Designing a nanobody against a Vibrio LysR family transcriptional regulator

Target sequence: MERHSLDDLLLFVSVARYQSLTQASERLNVPLATLSRKLKRLETNLNCRLFNRSAHHFALTNDGEKYYQLCEPLLLSLNNVTSRIATERQSLSGTSKYQRQLT

Starting nanobody: DVQLVESGGGLVQAGGSLGLSCAASGTIYKYNTMGWYRQAPGKQREMVATSLSTGRTNYADSAKGRFTISRDNAKNTVYLQMNSLKPEDTAVYYCNYIIGGWDSPDEDYWGQGTQVTVSS

In silico complex, binder last:
Amino acid sequence: MERHSLDDLLLFVSVARYQSLTQASERLNVPLATLSRKLKRLETNLNCRLFNRSAHHFALTNDGEKYYQLCEPLLLSLNNVTSRIATERQSLSGTSKYQRQLT
Amino acid sequence: DVQLVESGGGLVQAGGSLGLSCAASGTIYKYNTMGWYRQAPGKQREMVATSLSTGRTNYADSAKGRFTISRDNAKNTVYLQMNSLKPEDTAVYYCNYIIGGWDSPDEDYWGQGTQVTVSS
Repeated sequence: MERHSLDDLLLFVSVARYQSLTQASERLNVPLATLSRKLKRLETNLNCRLFNRSAHHFALTNDGEKYYQLCEPLLLSLNNVTSRIATERQSLSGTSKYQRQLT
Repeated sequence: DVQLVESGGGLVQAGGSLGLSCAASGTIYKYNTMGWYRQAPGKQREMVATSLSTGRTNYADSAKGRFTISRDNAKNTVYLQMNSLKPEDTAVYYCNYIIGGWDSPDEDYWGQGTQVTVSS
């Protein structure tokens, strides 16, 4: 349940970063209907609206902007860490036992 | 409807600099992406740089370190500063404005283009 919310939050940040539900669907390789459903689930779990769907085009609510600003730097930091880990793992070919226990 | 007015193109010597600007008018949306694309004769149009209204930027590899995109949201204007220009930068440069949709394709708007010619 809470794991769904975290994954859905990352999807939200990605969608907000693309400023387009359609473009996010394509870039993340997630079907549009699935993406929409997960984002609605996130709004339900957080008990707040993140998207202003009454607007003709993509738009966030005030809460949506707030949470995007809070979460987006964290997503970038996490992405940087995972990229460095992947690069270090490739460089180490034949991972040591100690290294695996730490990761 | 969004209208785009480009300016700043011209002829410049290799190693020189040019600044492009593009002002958007009409129905302006808070969440938009503006950017610059270019098309050399016989080639496909390619991204040069983009700027999200929230300030994020992206650059093509060929532009990194030489070109700088910036924007003024109050003027709905995007700029491209091009330094250390090379003959291979010769192209028509197009301004682009993209508005995201919910369950329909993005709407995108294009300027008429401005010629940049870099002589050797």

The site on this regulator centres on target residues Ala16 to Gln23 and the loop from Phe51 to Leu60, with Glu65 on a neighbouring helix. The nanobody approaches with all three binding loops, CDR1, CDR2 and CDR3. Substitutions always refer to the binder, and numbering is sequential along each chain. Every structure, gain and loss described here is computed rather than measured.

1. Problem: Binder Lys30 forms a salt bridge with target Glu65, and binder Ile99 rests against target His57. With K30H+I99N, would the predicted complex be more or less stable? Solution: Less stable, so the starting design remains the running best. No reliable pose emerges, but losing a charge pair or nonpolar packing could be responsible.

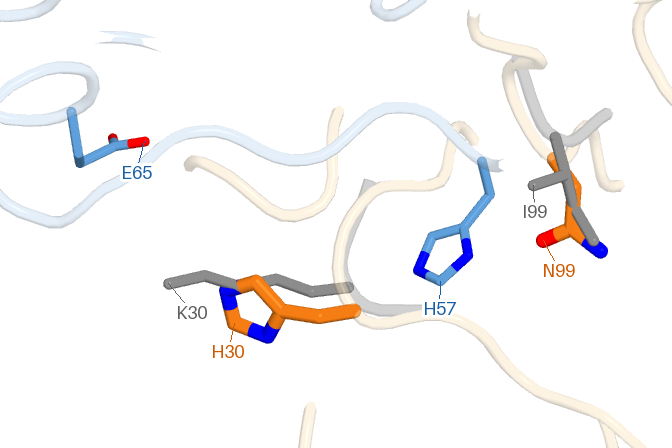
K30H+I99N near target His57 and Glu65, with old side chains gray, new ones orange and target residues blue. Here and below, any dashes link polar atoms that lie close in one sampled model; the discussion ignores those that don't recur across predictions.

2. Problem: Binder Arg56 lies near the similarly charged target Arg17, while binder Asn58 and Ile98 lack steady contacts. Is the R56K+N58D+I98R variant expected to hold on more tightly? Solution: Seemingly not; its modelled grip loosens. Its placement is uncertain, and the old contacts do not explain the loss.

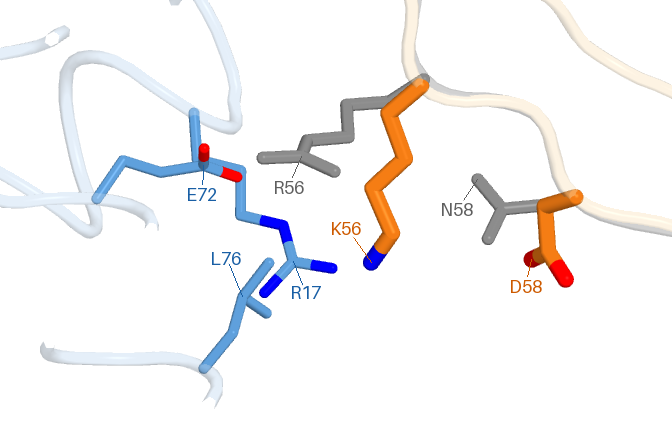
R56K+N58D overlaid on the earlier pose, near target Arg17 and Glu72.

3. Problem: In CDR1, Tyr29 touches target His57. Binder Tyr31 nestles among target Gln19, Phe58, Ala59 and Leu60 and hydrogen-bonds to target Glu65. Does Y29R+Y31S compromise predicted recognition? Solution: Yes, recognition is compromised, with no dependable pose. Serine is probably too small to replace the ring, though either substitution could contribute.

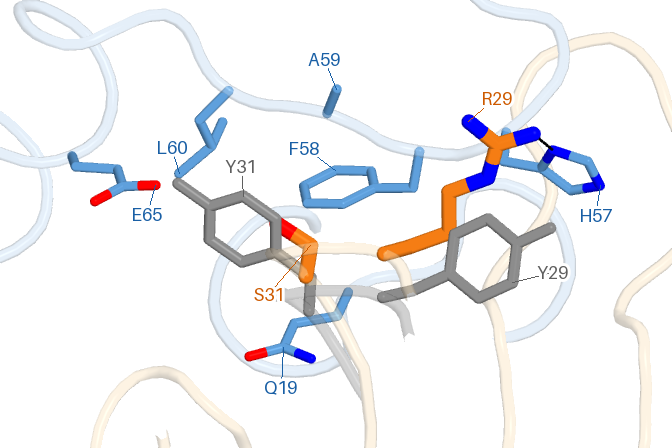
Y29R+Y31S near target Gln19, His57 and Glu65.

4. Problem: Binder Tyr31 fills that niche, Leu52 leans on target Gln19, and binder Asp103 grazes target Thr22 and Leu32. Is Y31R+L52V+D103T predicted to bind less or more avidly than the running best? Solution: Far less avidly. New contacts cannot be assigned, but flexible, charged arginine may suit the partly nonpolar niche poorly.

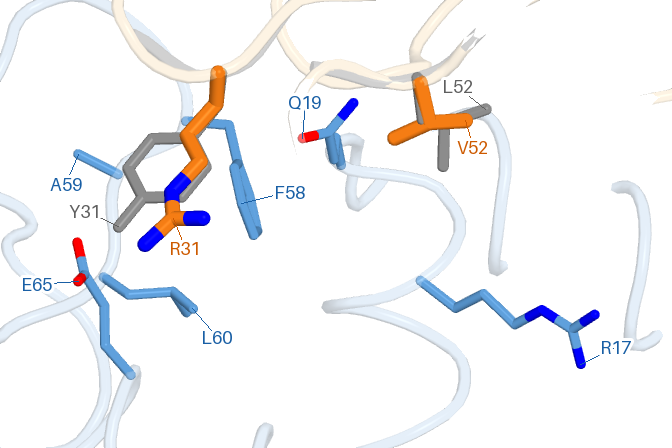
Y31R+L52V overlaid on the earlier pose, near target Gln19 and Phe58.

5. Problem: Binder Ser53 hydrogen-bonds to target Gln19, and Gly100 in CDR3 pairs backbone to backbone with target Phe58. What is the computed binding outcome of S53P+G100E? Solution: A large reduction, without a settled pose. Proline removes a hydroxyl, and glutamate may crowd the backbone pairing.

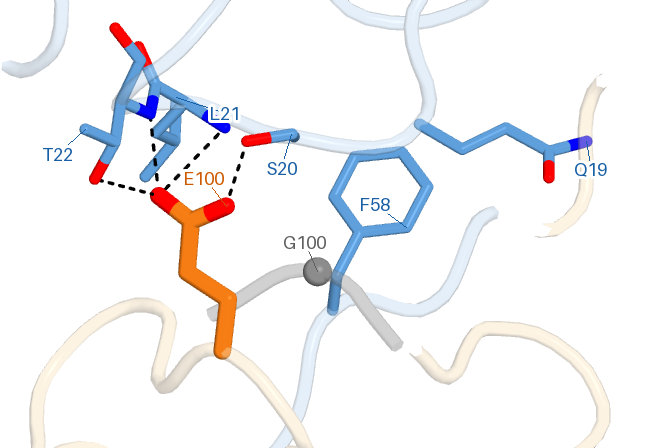
G100E near target Gln19, Ser20 and Phe58.

6. Problem: Binder Gly100 bonds to target Phe58, whereas binder Asp103 is peripheral. Does G100L+D103M tend to improve or spoil predicted binding? Solution: It tends to spoil it badly, leaving the pose unresolved. Leucine is uncharged, so bulk at position 100 is a likelier shared cause than charge.

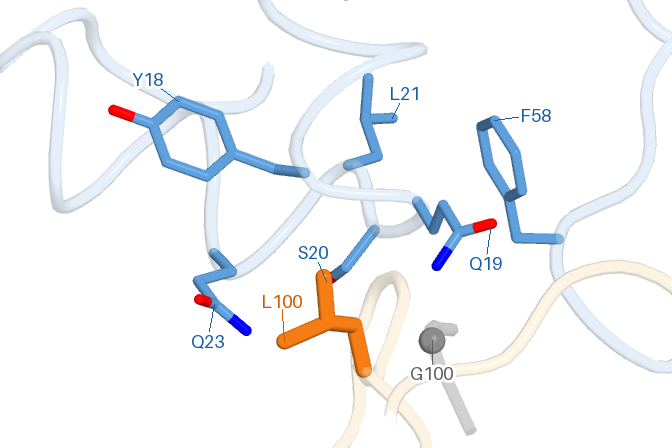
G100L overlaid on the earlier pose, near target Ser20 and Phe58.

7. Problem: Binder Leu52 and Gly100 meet target Gln19 and Phe58, respectively. If L52Y+G100L goes in, is the modelled complex more or less stable? Solution: Much less stable, with no trustworthy pose. Leu100 loses with a different partner, strengthening the suspicion against it.

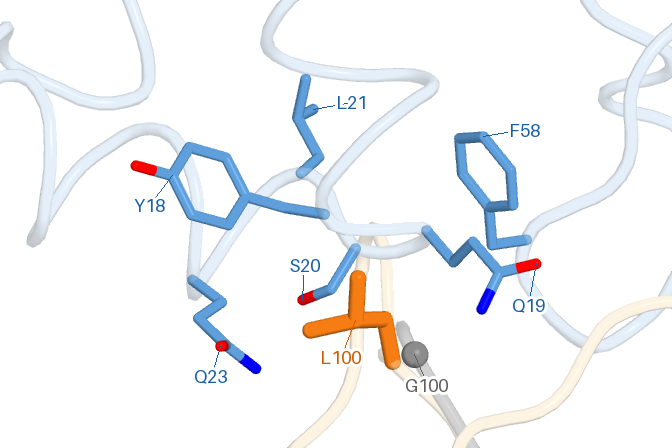
G100L overlaid on the earlier pose, near target Gln19 and Phe58.

8. Problem: Binder Tyr29 and Tyr31 lay their rings against the target's His57 to Leu60 stretch. Is the Y29I+Y31R variant predicted to hold on more tightly? Solution: Seemingly not; its computed grip loosens greatly. The arrangement is unclear, but lost aromatic packing is a plausible cause.

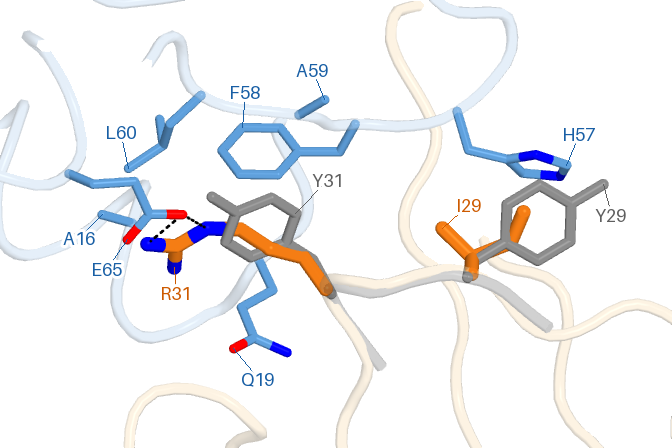
Y29I+Y31R near target His57, Phe58 and Glu65.

9. Problem: Binder Ser53 bonds to target Gln19, which binder Thr54 only brushes, and binder Gly100 pairs with target Phe58. Does S53K+T54S+G100I compromise modelled recognition? Solution: Yes, severely, and no clear pose remains. Branched isoleucine may force the backbones apart, and losing the Ser53 hydroxyl may add to the cost.

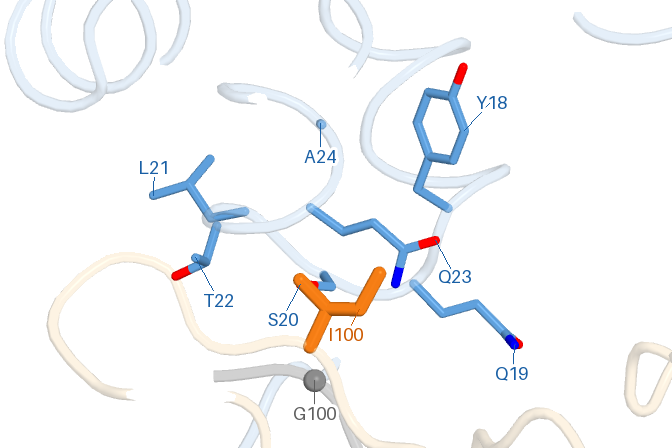
G100I overlaid on the earlier pose, near target Gln19, Ser20 and Leu21.

10. Problem: In CDR2, Thr54 skims target Gln19, and binder Arg56 sits beside target Arg17. Is T54N+R56K expected to bind less or more avidly than the running best? Solution: More avidly, and it becomes the running best. Asn54 hydrogen-bonds to target Gln19 and the backbone of target Ala16 and Arg17. Lys56 packs against that arginine despite their like charges. Elsewhere, binder Leu52 gains contact with target Tyr18, while binder Thr33 loses its bond to target Gln19. The new amide, both donor and acceptor, plausibly helps, although its effect is not isolated.

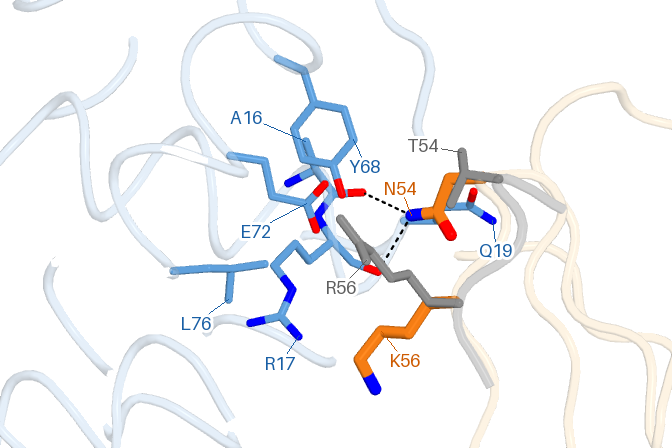
T54N+R56K near target Ala16, Arg17 and Gln19.

11. Problem: Binder Tyr31 hydrogen-bonds to target Glu65, and binder Glu107 both touches and bonds to target His57. What is the predicted binding outcome of Y31F+E107G? Solution: A large reduction, with the pose in doubt. Phenylalanine keeps the ring, suggesting that the tyrosine hydroxyl, the Glu107 side chain or both matter.

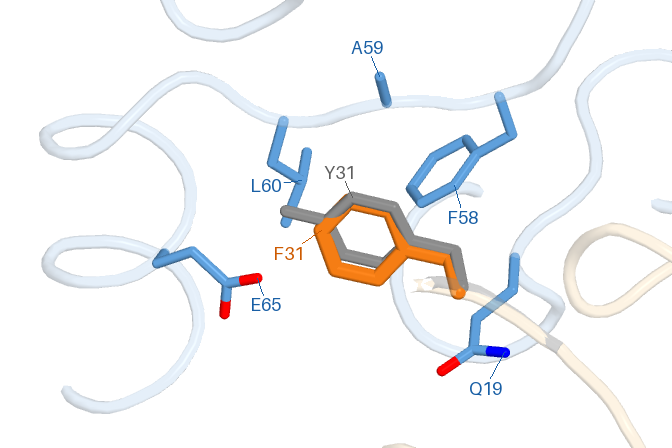
Y31F overlaid on the earlier pose, near target Leu60 and Glu65.

12. Problem: In CDR3, Ile98 has no lasting contact, and Gly101 makes backbone bonds with target Leu21 and Thr22. Does I98R+G101R tend to improve or spoil computed binding? Solution: It tends to improve it, and both substitutions are kept. Arg101 trades those bonds for packing against target His57, while binder Arg98 just reaches target Gln23. Binder Trp102 shifts its hydrogen bonding from target His56 to the backbone of Ala55 and His57. Longer side chains may cover more surface, but these mixed changes give no clear explanation.

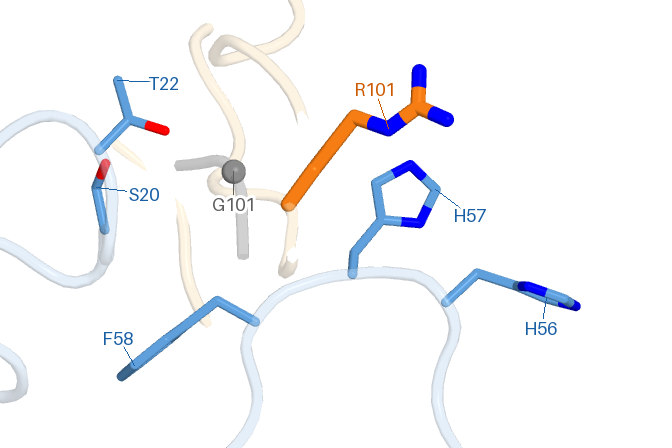
G101R near target Thr22, His56 and His57.

13. Problem: Binder Leu52 lies against target Tyr18 and Gln19. Binder Asn58 has no steady partner, and the Ser104 backbone bonds to target Thr22. With L52A+N58D+S104G, would the predicted complex be more or less stable? Solution: More stable, and all three carry forward. Asp58 forms a salt bridge with target Arg17, while binder Ala52 and Gly104 make only glancing contact. The charge pair may outweigh the lost contacts. Every substitution from trial 2 is now present, so their effect appears to depend on the surrounding sequence.

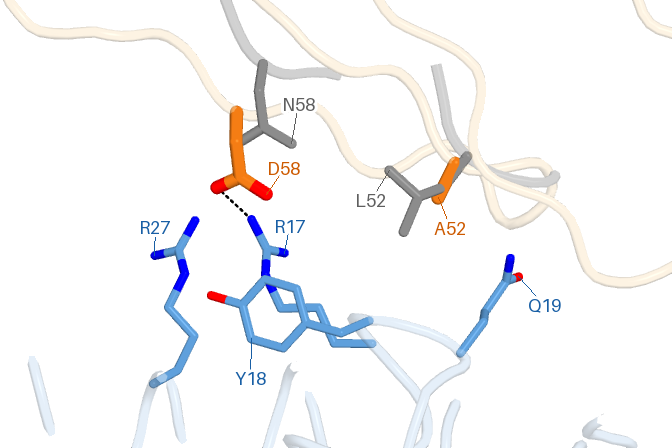
L52A+N58D near target Arg17, Tyr18 and Gln19.

14. Problem: Binder Lys56 and Asp58 form salt bridges with target Glu72 and Arg17, respectively, and binder Arg101 now only skims the target's His57 loop. Is the K56R+D58E+R101G variant expected to hold on more tightly? Solution: Seemingly not; its predicted grip loosens sharply, with no firm pose. Positions 56 and 58 keep their charges, so side-chain shape may matter there, or restoring glycine may loosen CDR3.

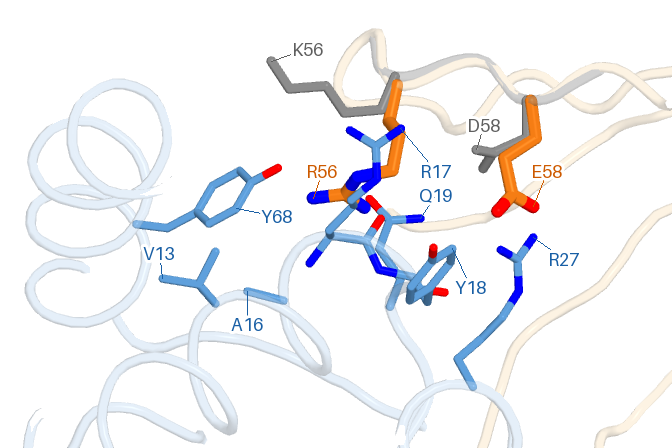
K56R+D58E overlaid on the earlier pose, near target Arg17 and Tyr18.

15. Problem: Binder Asp58 pairs with target Arg17, and binder Gly100 with target Phe58. Does D58A+G100E compromise predicted recognition? Solution: Yes, heavily. No placement is convincing, but alanine cannot form the salt bridge, and glutamate may again obstruct the backbone's approach.

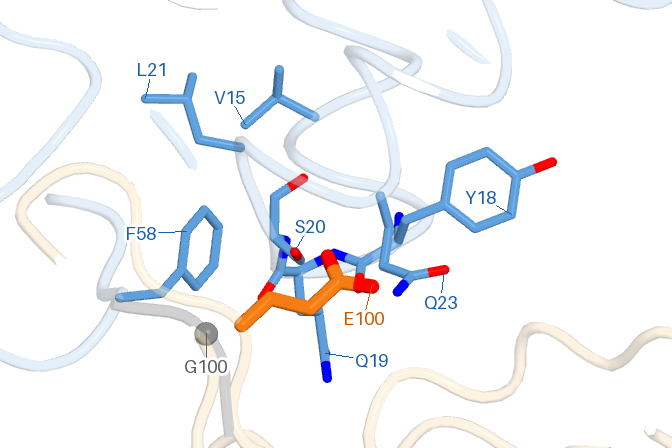
G100E overlaid on the earlier pose, near target Ser20 and Phe58.

16. Problem: Binder Tyr31 now bonds to the backbone of target Leu60 as well as to Glu65, and binder Gly100 still meets target Phe58. Is Y31K+G100A predicted to bind less or more avidly than the running best? Solution: Far less avidly, with contacts undetermined. Even a methyl group may be too much at position 100, although losing the tyrosine could suffice.

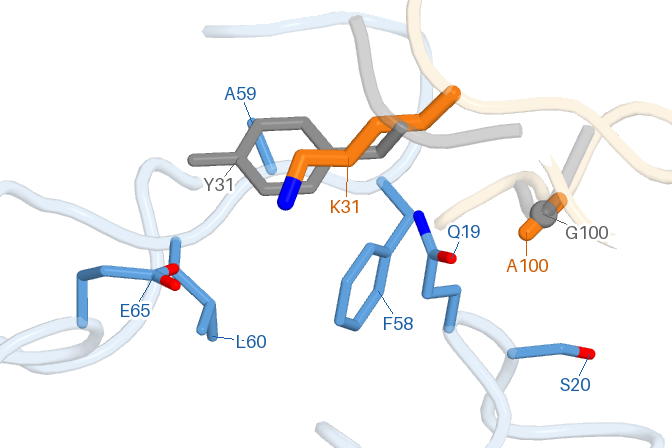
Y31K+G100A near target Phe58, Leu60 and Glu65.

17. Problem: Binder Tyr29 and Tyr31 press on the target's His57 to Leu60 stretch, and binder Arg98 now rests on target Gln23. What is the modelled binding outcome of Y29R+Y31T+R98D? Solution: A large reduction, without a credible pose. Removing both rings probably costs packing, and short aspartate may not reach target Gln23.

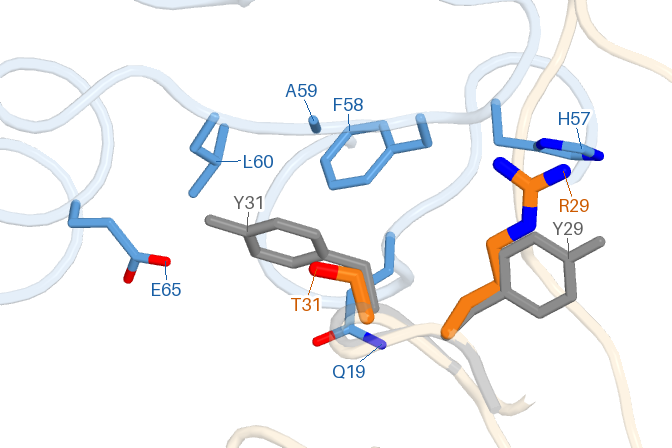
Y29R+Y31T overlaid on the earlier pose, near target His57 and Glu65.

18. Problem: Binder Asn54 bonds to target Ala16, Arg17 and Gln19, and binder Gly100 to target Phe58. Does N54G+G100N tend to improve or spoil predicted binding? Solution: It tends to spoil it greatly, and the geometry is uncertain. The pair probably removes a useful amide and adds one where space is scarce.

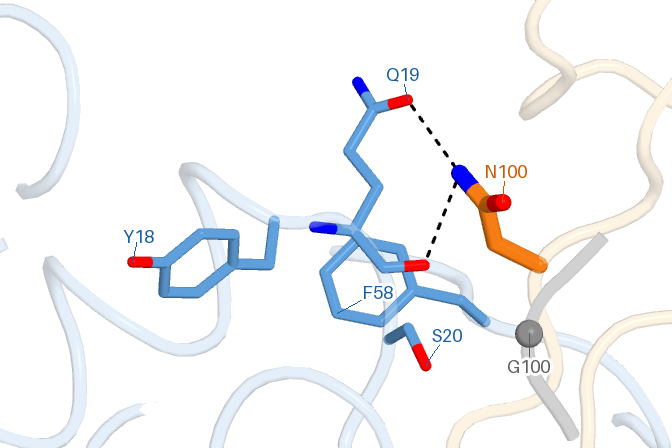
G100N near target Gln19, Ser20 and Phe58.

The best design overall comes from trial 13. It carries L52A+T54N+R56K+N58D+I98R+G101R+S104G and is predicted to bind far better than the start.

Final sequence: DVQLVESGGGLVQAGGSLGLSCAASGTIYKYNTMGWYRQAPGKQREMVATSASNGKTDYADSAKGRFTISRDNAKNTVYLQMNSLKPEDTAVYYCNYRIGRWDGPDEDYWGQGTQVTVSS

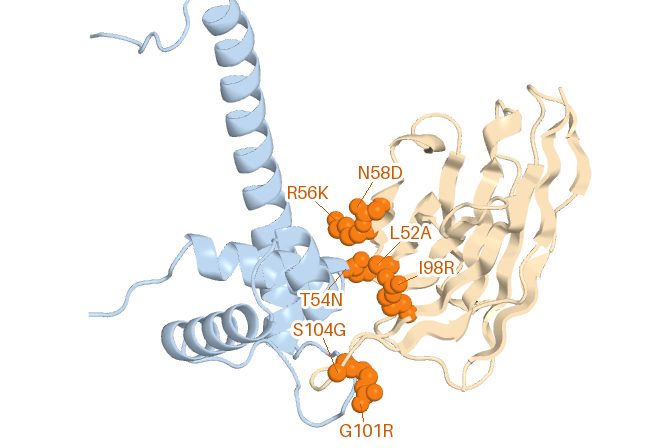
The final complex, with the target pale blue, the binder pale orange and side chains that differ from the start as orange spheres.

The predictions favor a binder that sets aromatic rings against the target's Phe51 to Leu60 loop. Binder Tyr31 combines packing with hydrogen bonds, Tyr29 covers target His57, and binder Trp102, never substituted, lies along the loop. Binder Ile99 and Glu107 also meet target His57, and binder Asp106 bonds to target Ser20 and Gln23. Glycine is favored at position 100, probably because it lets the two backbones meet.

In CDR2, the predictions favor small polar Ser53 and Asn54 around target Gln19, with binder Lys56 and Asp58 complementing target Glu72 and Arg17. Arginines at binder positions 98 and 101 are favored as a pair. The clearest things to avoid are replacing Tyr31 and adding a side chain at position 100: every such variant is predicted to bind worse, although each also carries another substitution.